# A nanobody against 4a-hydroxytetrahydrobiopterin dehydratase

The target is 4a-hydroxytetrahydrobiopterin dehydratase from the Terrabacteria group, and the sequence used may be one domain of it.

Target sequence: MPAPENETRLDEAALASLLSSGGGWTRIGDSLTKTYTFKGFKGAVAFVNRVADAASAANHHPDIHLEAYKTVRIVLTTHIAHGLTDADVELAGTLDAVERPTGA

Starting nanobody: QVQLVESGGGLVQAGGSLRLSCAASGFTVSTALARWYRQAPGKEREWVAAIYRLNNPTYYADSVKGRFTISRDNAKNTVYLQMNSLKPEDTAVYYCNVRRFLSPVSGLDYWGQGTQVTVSA

Predicted starting complex, target first:
Amino acid sequence: MPAPENETRLDEAALASLLSSGGGWTRIGDSLTKTYTFKGFKGAVAFVNRVADAASAANHHPDIHLEAYKTVRIVLTTHIAHGLTDADVELAGTLDAVERPTGA
Amino acid sequence: QVQLVESGGGLVQAGGSLRLSCAASGFTVSTALARWYRQAPGKEREWVAAIYRLNNPTYYADSVKGRFTISRDNAKNTVYLQMNSLKPEDTAVYYCNVRRFLSPVSGLDYWGQGTQVTVSA
């Protein structure tokens, strides 16, 4: 049964699940943010590259802030929606998964 | 043409387990957001679980956390819902949903016809 194209809606229950997971994602206004901390600069830069790969694959791009040489702060929002969408929730979960790569 | 076919429903005693399957054709499930919804008689359809396309992050409604597990087998192009510790309040028709993102604000939703799960006391 084909469905018509639908406007993407935020799955509020999935967002609530992400925020209650204890994984460090917080909602600030229309954005999700999380800070990842690494042992050093190379690990942080490697994570930034994994974020870039994930964002490109999702066709959805976060703000990436590499600060204090080993800290990466990620900010997710959907600018044209002026808020959060399912794409933000998906990318947030993906970034948690790529923080600790299985083959890097 | 995209088709989703749910199976694995049935009658089970409280405390039992069932595994639902959502077999997809005309579409590759690994490239989409997959979700399960359920609708009990006289109630609105409610979201149950989701698995996202990138690195398979999973999310669950509070009422099923710890009891249900969503998963995907890309070789079989199938999404699963493993339901353990079933309760009478889990009785519903369960629907598979697949969303293909066209953009962060636009997508195509596809639905199966549903499979009945009945949990007896």
């Amino acid at each position: 049964m084909p469905a018509p194209e639908n406007e993407t809606r935020l799955d509020e229950a999935a967002l609530a699940s992400l925020l209650s997971s204890g994984g460090g994602w917080t909602r600030i206004g229309d954005s999700l943010t999380k800070t990842y901390t690494f042992k050093g600069f190379k690990g942080a830069v490697a994570f930034v590259n994994r974020v870039a790969d994930a964002a490109s694959a999702a066709n959805h791009h976060p703000d990436i802030h590499l600060e204090a040489y080993k800290t990466v702060r990620i900010v997710l929002t959907t600018h044209i929606a002026h808020g959060l969408t399912d794409a933000d929730v998906e990318l947030a979960g993906t970034l948690d998964a790529v923080e600790r790569p299985t083959g890097a | 043409q995209v088709q989703l076919v749910e199976s694995g429903g049935g009658l089970v005693q409280a405390g039992g387990s069932l595994r639902l399957s959502c077999a997809a054709s005309g579409f590759t499930v690994s490239t989409a957001l997959a979700r399960w919804y359920r609708q009990a008689p006289g109630k609105e359809r409610e979201w149950v679980a989701a698995i996202y396309r990138l690195n398979n992050p999973t999310y669950y409604a509070d009422s099923v956390k710890g009891r249900f597990t969503i998963s995907r087998d890309n070789a079989k192009n199938t999404v699963y819902l493993q339901m353990n510790s079933l309760k009478p309040e889990d009785t519903a028709v369960y629907y598979c949903n697949v969303r293909r993102f066209l953009s962060p604000v636009s997508g195509l939703d596809y639905w199966g016809q549903g499979t009945q799960v009945t949990v007896s006391a």

The site is mostly helical, taking in target residues A13 to S20, A54 to A58 and D86 to V98, with a loop near the N-terminus alongside. Small nonpolar side chains lie among charged ones such as R9, D11, D86 and E90.

Residues are numbered sequentially along each chain, not by an antibody scheme. Every replacement is in the binder, and each variant is compared with the working design, the best so far. All structures and effects on binding come from computation, not experiment.

## The CDR2 and CDR3 loops

Y52L, in CDR2, is expected to reduce affinity. The tyrosine lies against target V89 and E90, whereas the leucine variant cannot be placed reliably on the target. A branched side chain may be a poor substitute for the flat ring, and Y52 stays.

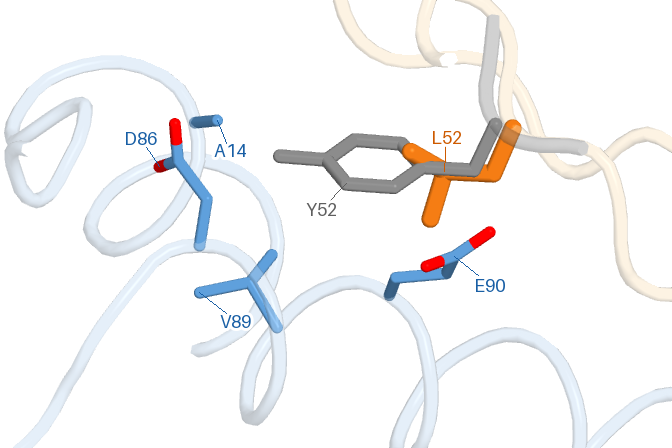
Y52L laid onto the earlier pose, with the old side chain gray, the new one orange and target A14, D86, V89 and E90 blue. Here and below, any dashes link polar atoms that lie close in one sampled model; only those that persist from model to model count as bonds in the text.

With S106D in CDR3, predicted affinity rises, and this becomes the working design. Serine's hydrogen bonds to target E5 and T8 give way to a glancing contact with T8, which does not explain the gain. The benefit may arise elsewhere, as binder Y52 now meets target D86 and binder L54 meets target E90.

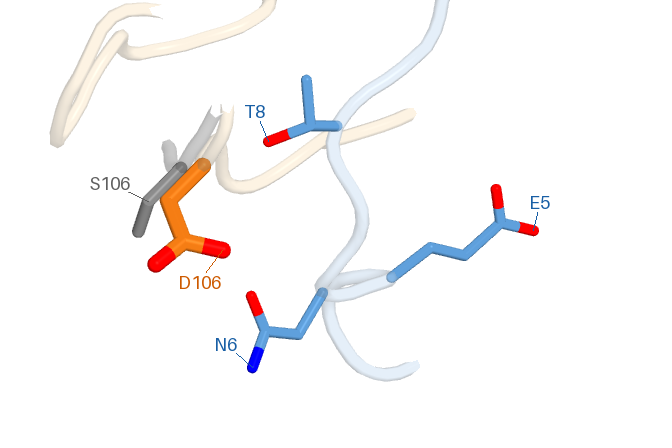
S106D beside target E5, N6 and T8.

L54V, in CDR2, lowers predicted affinity. Valine keeps leucine's contacts with target A58, E90 and T94, retains the backbone hydrogen bonds to the latter two, and also touches A57. These contacts offer no clear reason for the loss, and the working design is unchanged.

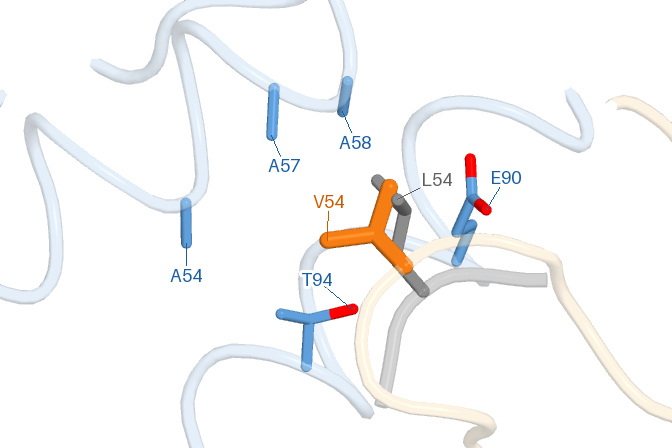
L54V among target A54, A57, A58, E90 and T94.

N55Y/F101M is expected to enhance affinity, and both replacements are carried forward. In CDR2, asparagine reaches only target T94, while tyrosine extends to A97 and V98. In CDR3, methionine keeps phenylalanine's contact with target D86 and adds A87. Wider coverage of nonpolar surface is a plausible cause, though neither replacement can be credited alone.

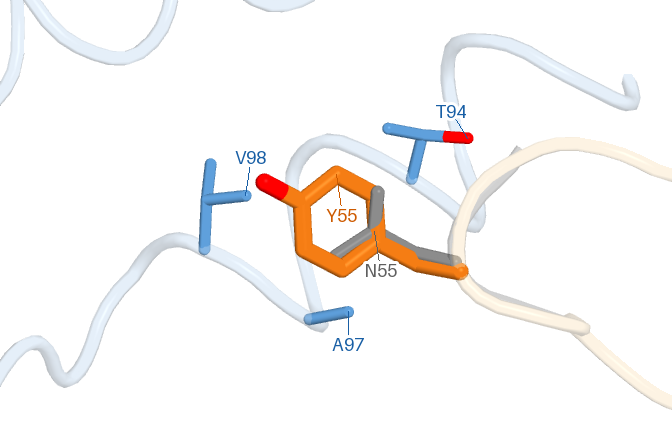
N55Y beside target T94, A97 and V98.

## Binder position 59, between helices

Predicted affinity falls with Y59E. This CDR2 tyrosine rests against target S17, L18 and V89 and hydrogen-bonds to the V89 backbone. Glutamate bonds to S17 and touches L18 but loses V89, and binder L54 loses its backbone hydrogen bonds. A charge probably suits this partly nonpolar patch less well than a ring does.

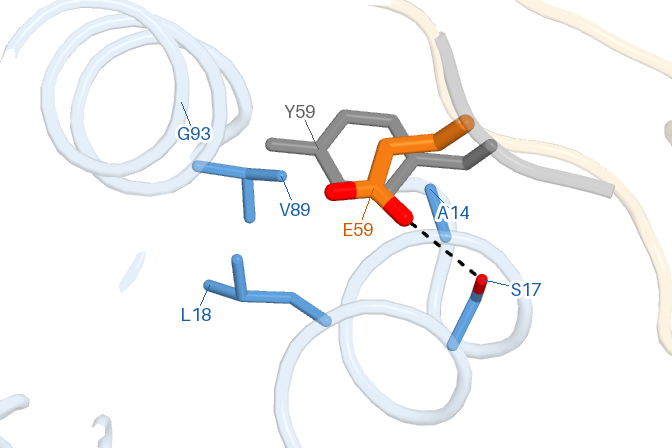
Y59E with target A14, S17, L18, V89 and G93.

Y59W brings a large drop in predicted affinity. Tryptophan still touches target S17 and L18 and reaches G93, but it gives up both the contact and the hydrogen bond with V89. Aromatic character alone seems insufficient: both replacements lose the link to V89, and the tyrosine is retained.

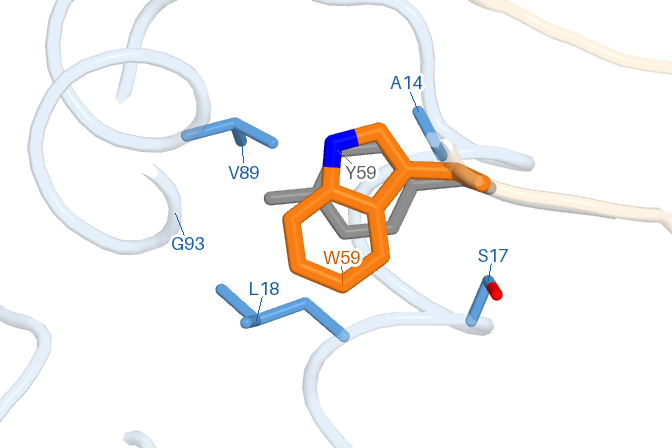
Y59W with target A14, S17, L18, V89 and G93.

## The binder's arginines and the target's acids

R99K/D106W, in CDR3, leaves predicted affinity about the same and is not adopted. Lysine preserves arginine's salt bridge to target D86 but loses its contacts with T8. Tryptophan makes a backbone hydrogen bond to target T8, where aspartate has no lasting partner. The two effects may cancel, or each may be small.

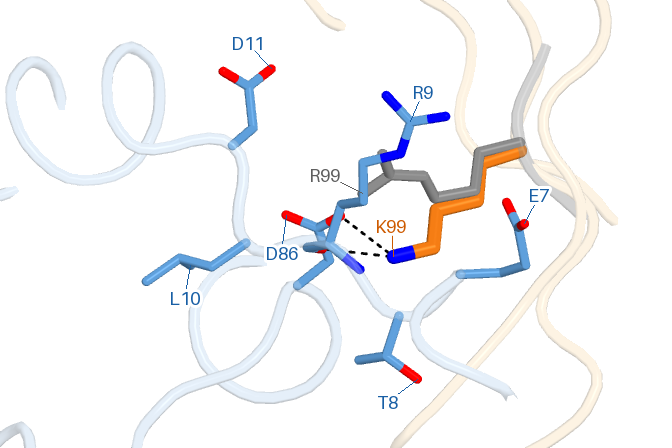
R99K near target E7 to D11 and D86.

R53Y, in CDR2, is expected to reduce affinity greatly. Arginine hydrogen-bonds to the backbone of target A58 and holds E90 through a salt bridge, close packing and a backbone hydrogen bond. With tyrosine, no dependable binding arrangement emerges, plausibly because a neutral ring cannot reproduce that charged link between helices.

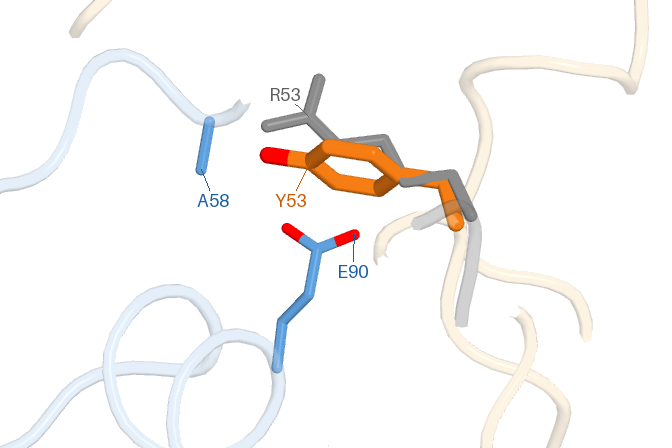
R53Y laid onto the earlier pose, with target A58 and E90.

With R53N, predicted affinity falls steeply, and the binder's placement is again uncertain. Asparagine can form hydrogen bonds, but it is uncharged and probably too short to span target A58 and E90 as arginine does. R53 remains.

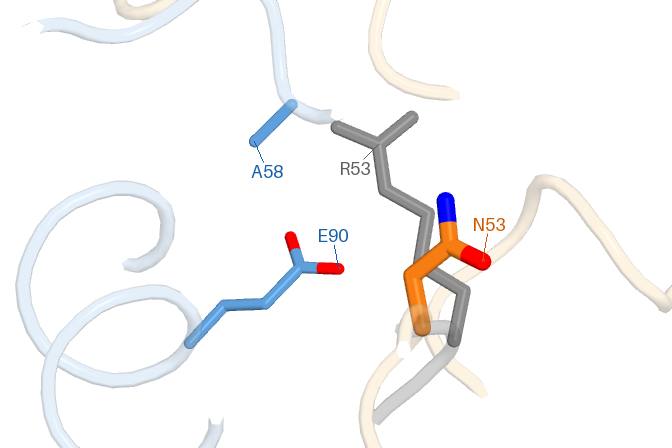
R53N beside target A58 and E90.

R35I, in CDR1, makes little difference to predicted affinity and is not kept. The arginine, paired with target D86 in the starting design, forms a salt bridge with D11 in the working design. Isoleucine only grazes D11, suggesting that this bridge adds little overall. Ion pairs often barely repay the cost of shedding water.

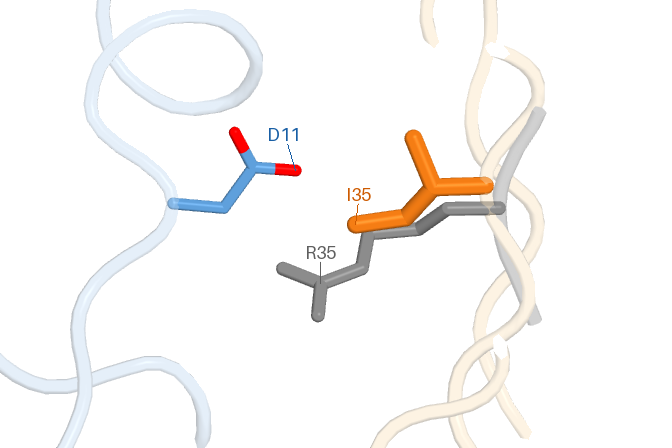
R35I beside target D11.

R53K/V105W sharply reduces predicted affinity and is set aside. Lysine keeps the salt bridge and backbone hydrogen bond to target E90, but loses arginine's packing there and its bond to A58. In CDR3, valine touches target I80 and A81 and makes a backbone hydrogen bond to R9, while tryptophan keeps only I80. Either replacement could be responsible.

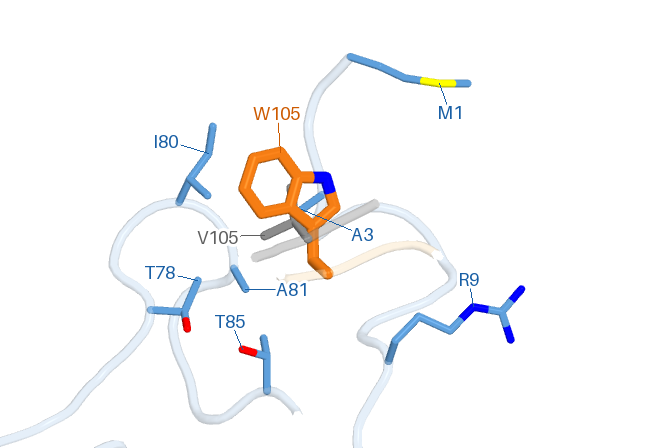
V105W with target residues including R9, T78, I80 and A81.

## CDR2 along the C-terminal helix

P57F is expected to weaken binding substantially. Phenylalanine touches target G93 just as proline does, but its neighbours suffer: binder L54 loses its backbone hydrogen bonds to target E90 and T94, and binder Y59 loses its bond to target V89. Glycine permits a very close approach, so a bulky ring here probably pushes the loop off the helix. Proline stays.

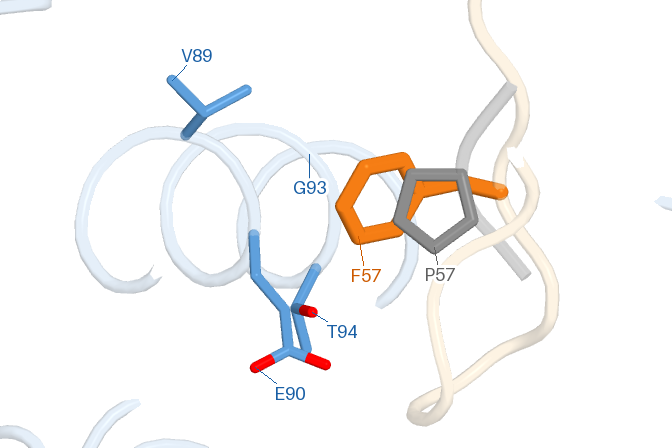
P57F against target V89, E90, G93 and T94.

L54V, now made in a design carrying N55Y/F101M, raises predicted affinity and joins the working design. Valine keeps the contacts with target A57, A58 and T94 and the backbone hydrogen bonds, while adding packing against E90. Binder P57 also reaches target T94. Since the same replacement was unfavorable earlier, its effect appears to depend on context, perhaps on the adjacent binder Y55.

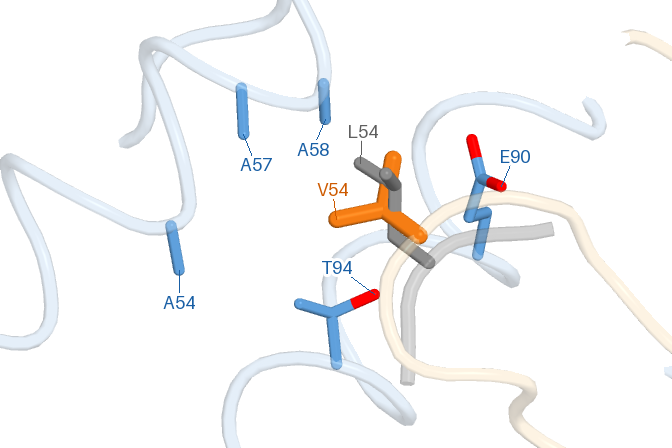
L54V among target A54, A57, A58, E90 and T94.

Predicted affinity falls with Y55S. The tyrosine at this stage covers target T94 and V98, whereas serine reaches only T94. This supports the idea that a large side chain helps by extending to nonpolar surface one helical turn further along, and Y55 is retained.

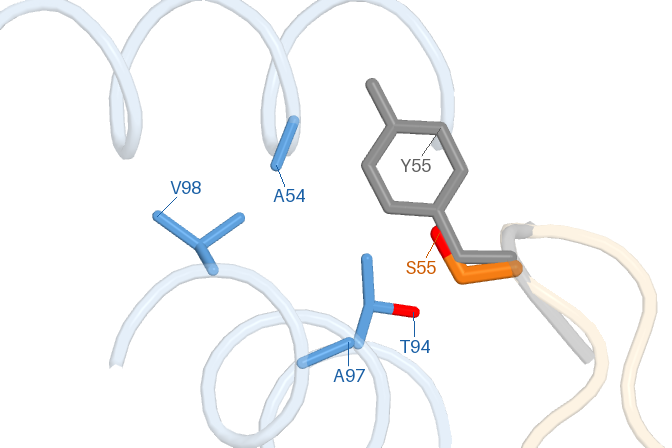
Y55S with target A54, T94, A97 and V98.

## The target's N-terminal loop and the neighbouring helix

D109R, in CDR3, leaves predicted affinity essentially unchanged. Aspartate has no persistent target contact, while arginine hydrogen-bonds to the backbone of target E7 and T8 and forms a salt bridge with D86. Meanwhile, binder M101 loses contact with D86. That loss, or the cost of removing water from polar groups, may offset the new bonds. The variant is not carried forward.

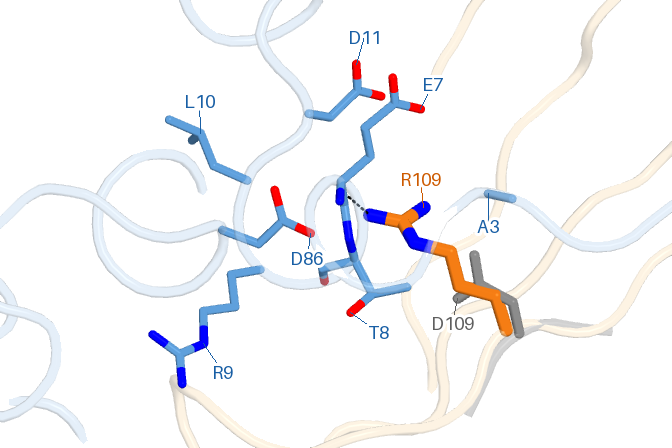
D109R near target A3, E7 to D11 and D86.

R35D is expected to reduce affinity severely. Arginine's salt bridge partner, target D11, would now face another acid, and the model finds no convincing position for the binder. Because isoleucine is tolerated here, repulsion is a likelier cause than the missing bridge. R35 stays.

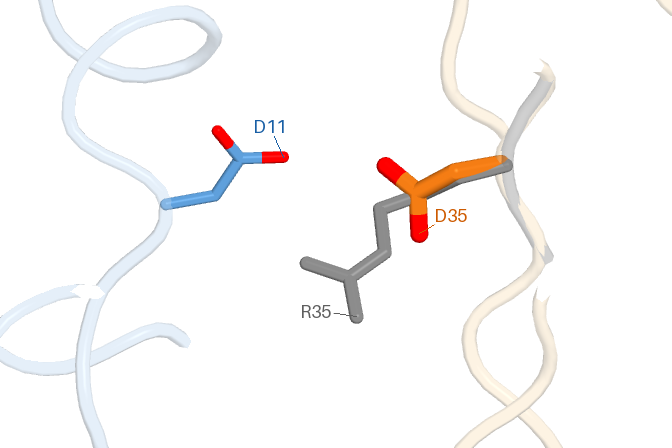
R35D laid onto the earlier pose, with target D11.

R99E causes a large fall in predicted affinity. Arginine bonds to the backbone of target T8 and pairs with D86, while the glutamate variant has no well-defined bound position. A negative charge facing D86 probably repels it, and the replacement is discarded.

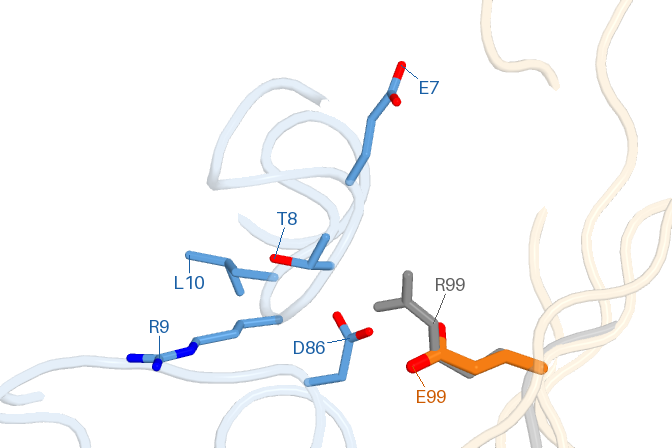
R99E laid onto the earlier pose, with target E7 to L10 and D86.

With P57Y in CDR2, predicted affinity drops markedly. Proline sits against target G93 and T94, but the tyrosine variant cannot be positioned with any certainty. As with phenylalanine, the likely problem is too much bulk where the loop runs close to the helix, so P57 is kept.

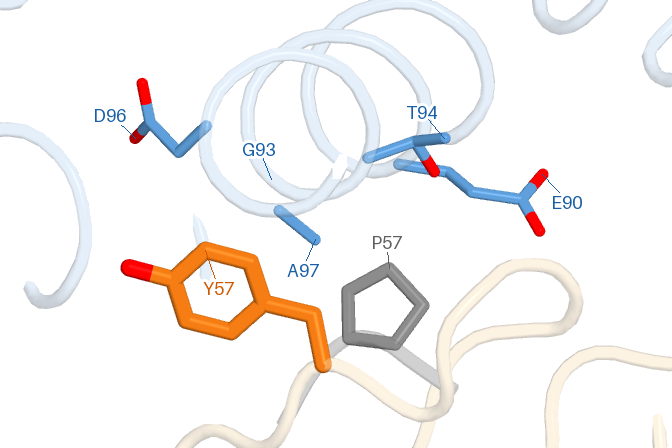
P57Y with target E90, G93, T94, D96 and A97.

R99S is expected to enhance affinity and is adopted. Serine gives up the bonds to target T8 and D86 and only brushes R9, while binder Y52 gains a hydrogen bond to D86. That bond also appears in R99K/D106W without a net gain, so it may not be the whole explanation. A small neutral residue might also relieve crowding or repulsion near target R9 without opposing D86 as glutamate would.

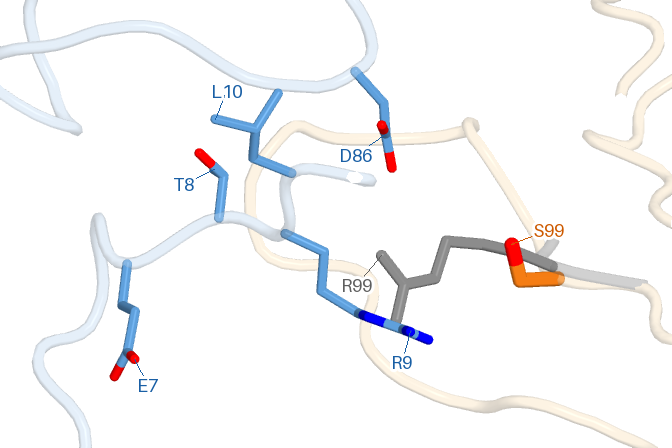
R99S near target E7 to L10 and D86.

## What the target wants from a binder

The best design overall carries L54V/N55Y/R99S/F101M/S106D, and its predicted affinity is far higher than that of the starting nanobody.

Final sequence: QVQLVESGGGLVQAGGSLRLSCAASGFTVSTALARWYRQAPGKEREWVAAIYRVYNPTYYADSVKGRFTISRDNAKNTVYLQMNSLKPEDTAVYYCNVSRMLSPVDGLDYWGQGTQVTVSA

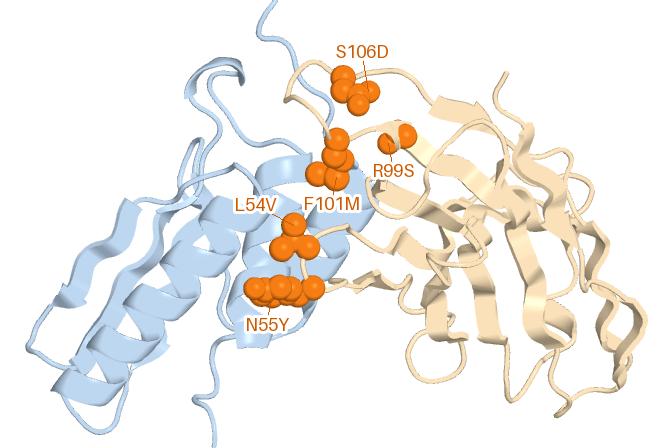
The final complex, with the target pale blue, the binder pale orange and side chains that differ from the start as orange spheres.

The predictions favor an interface carried by CDR2, lying along the target helix from D86 to V98. Binder position 52 suits tyrosine, which touches target V89 and E90 and hydrogen-bonds to D86. Position 53 suits arginine, which links target E90 to A58. Compact proline at 57 fits over target G93, and tyrosine at 59 supplies both a ring for target L18 and a hydrogen bond to the V89 backbone. Tyrosine at 55 reaches target V98, and valine is preferred at 54 once Y55 and M101 are present.

Around the charged part of the site, the predictions favor small, neutral serine at binder position 99 and aspartate at 106, although the latter has no steady target contact. Methionine at 101 lies against target D86 and E90, but is never tested alone. Salt bridges from binder positions 35 and 99 appear dispensable.

The changes to avoid, according to the predictions, are acids at binder positions 35, 59 and 99, aromatic bulk at 57, tryptophan at 59, neutral replacements for R53, and smaller side chains in place of Y52 or Y55.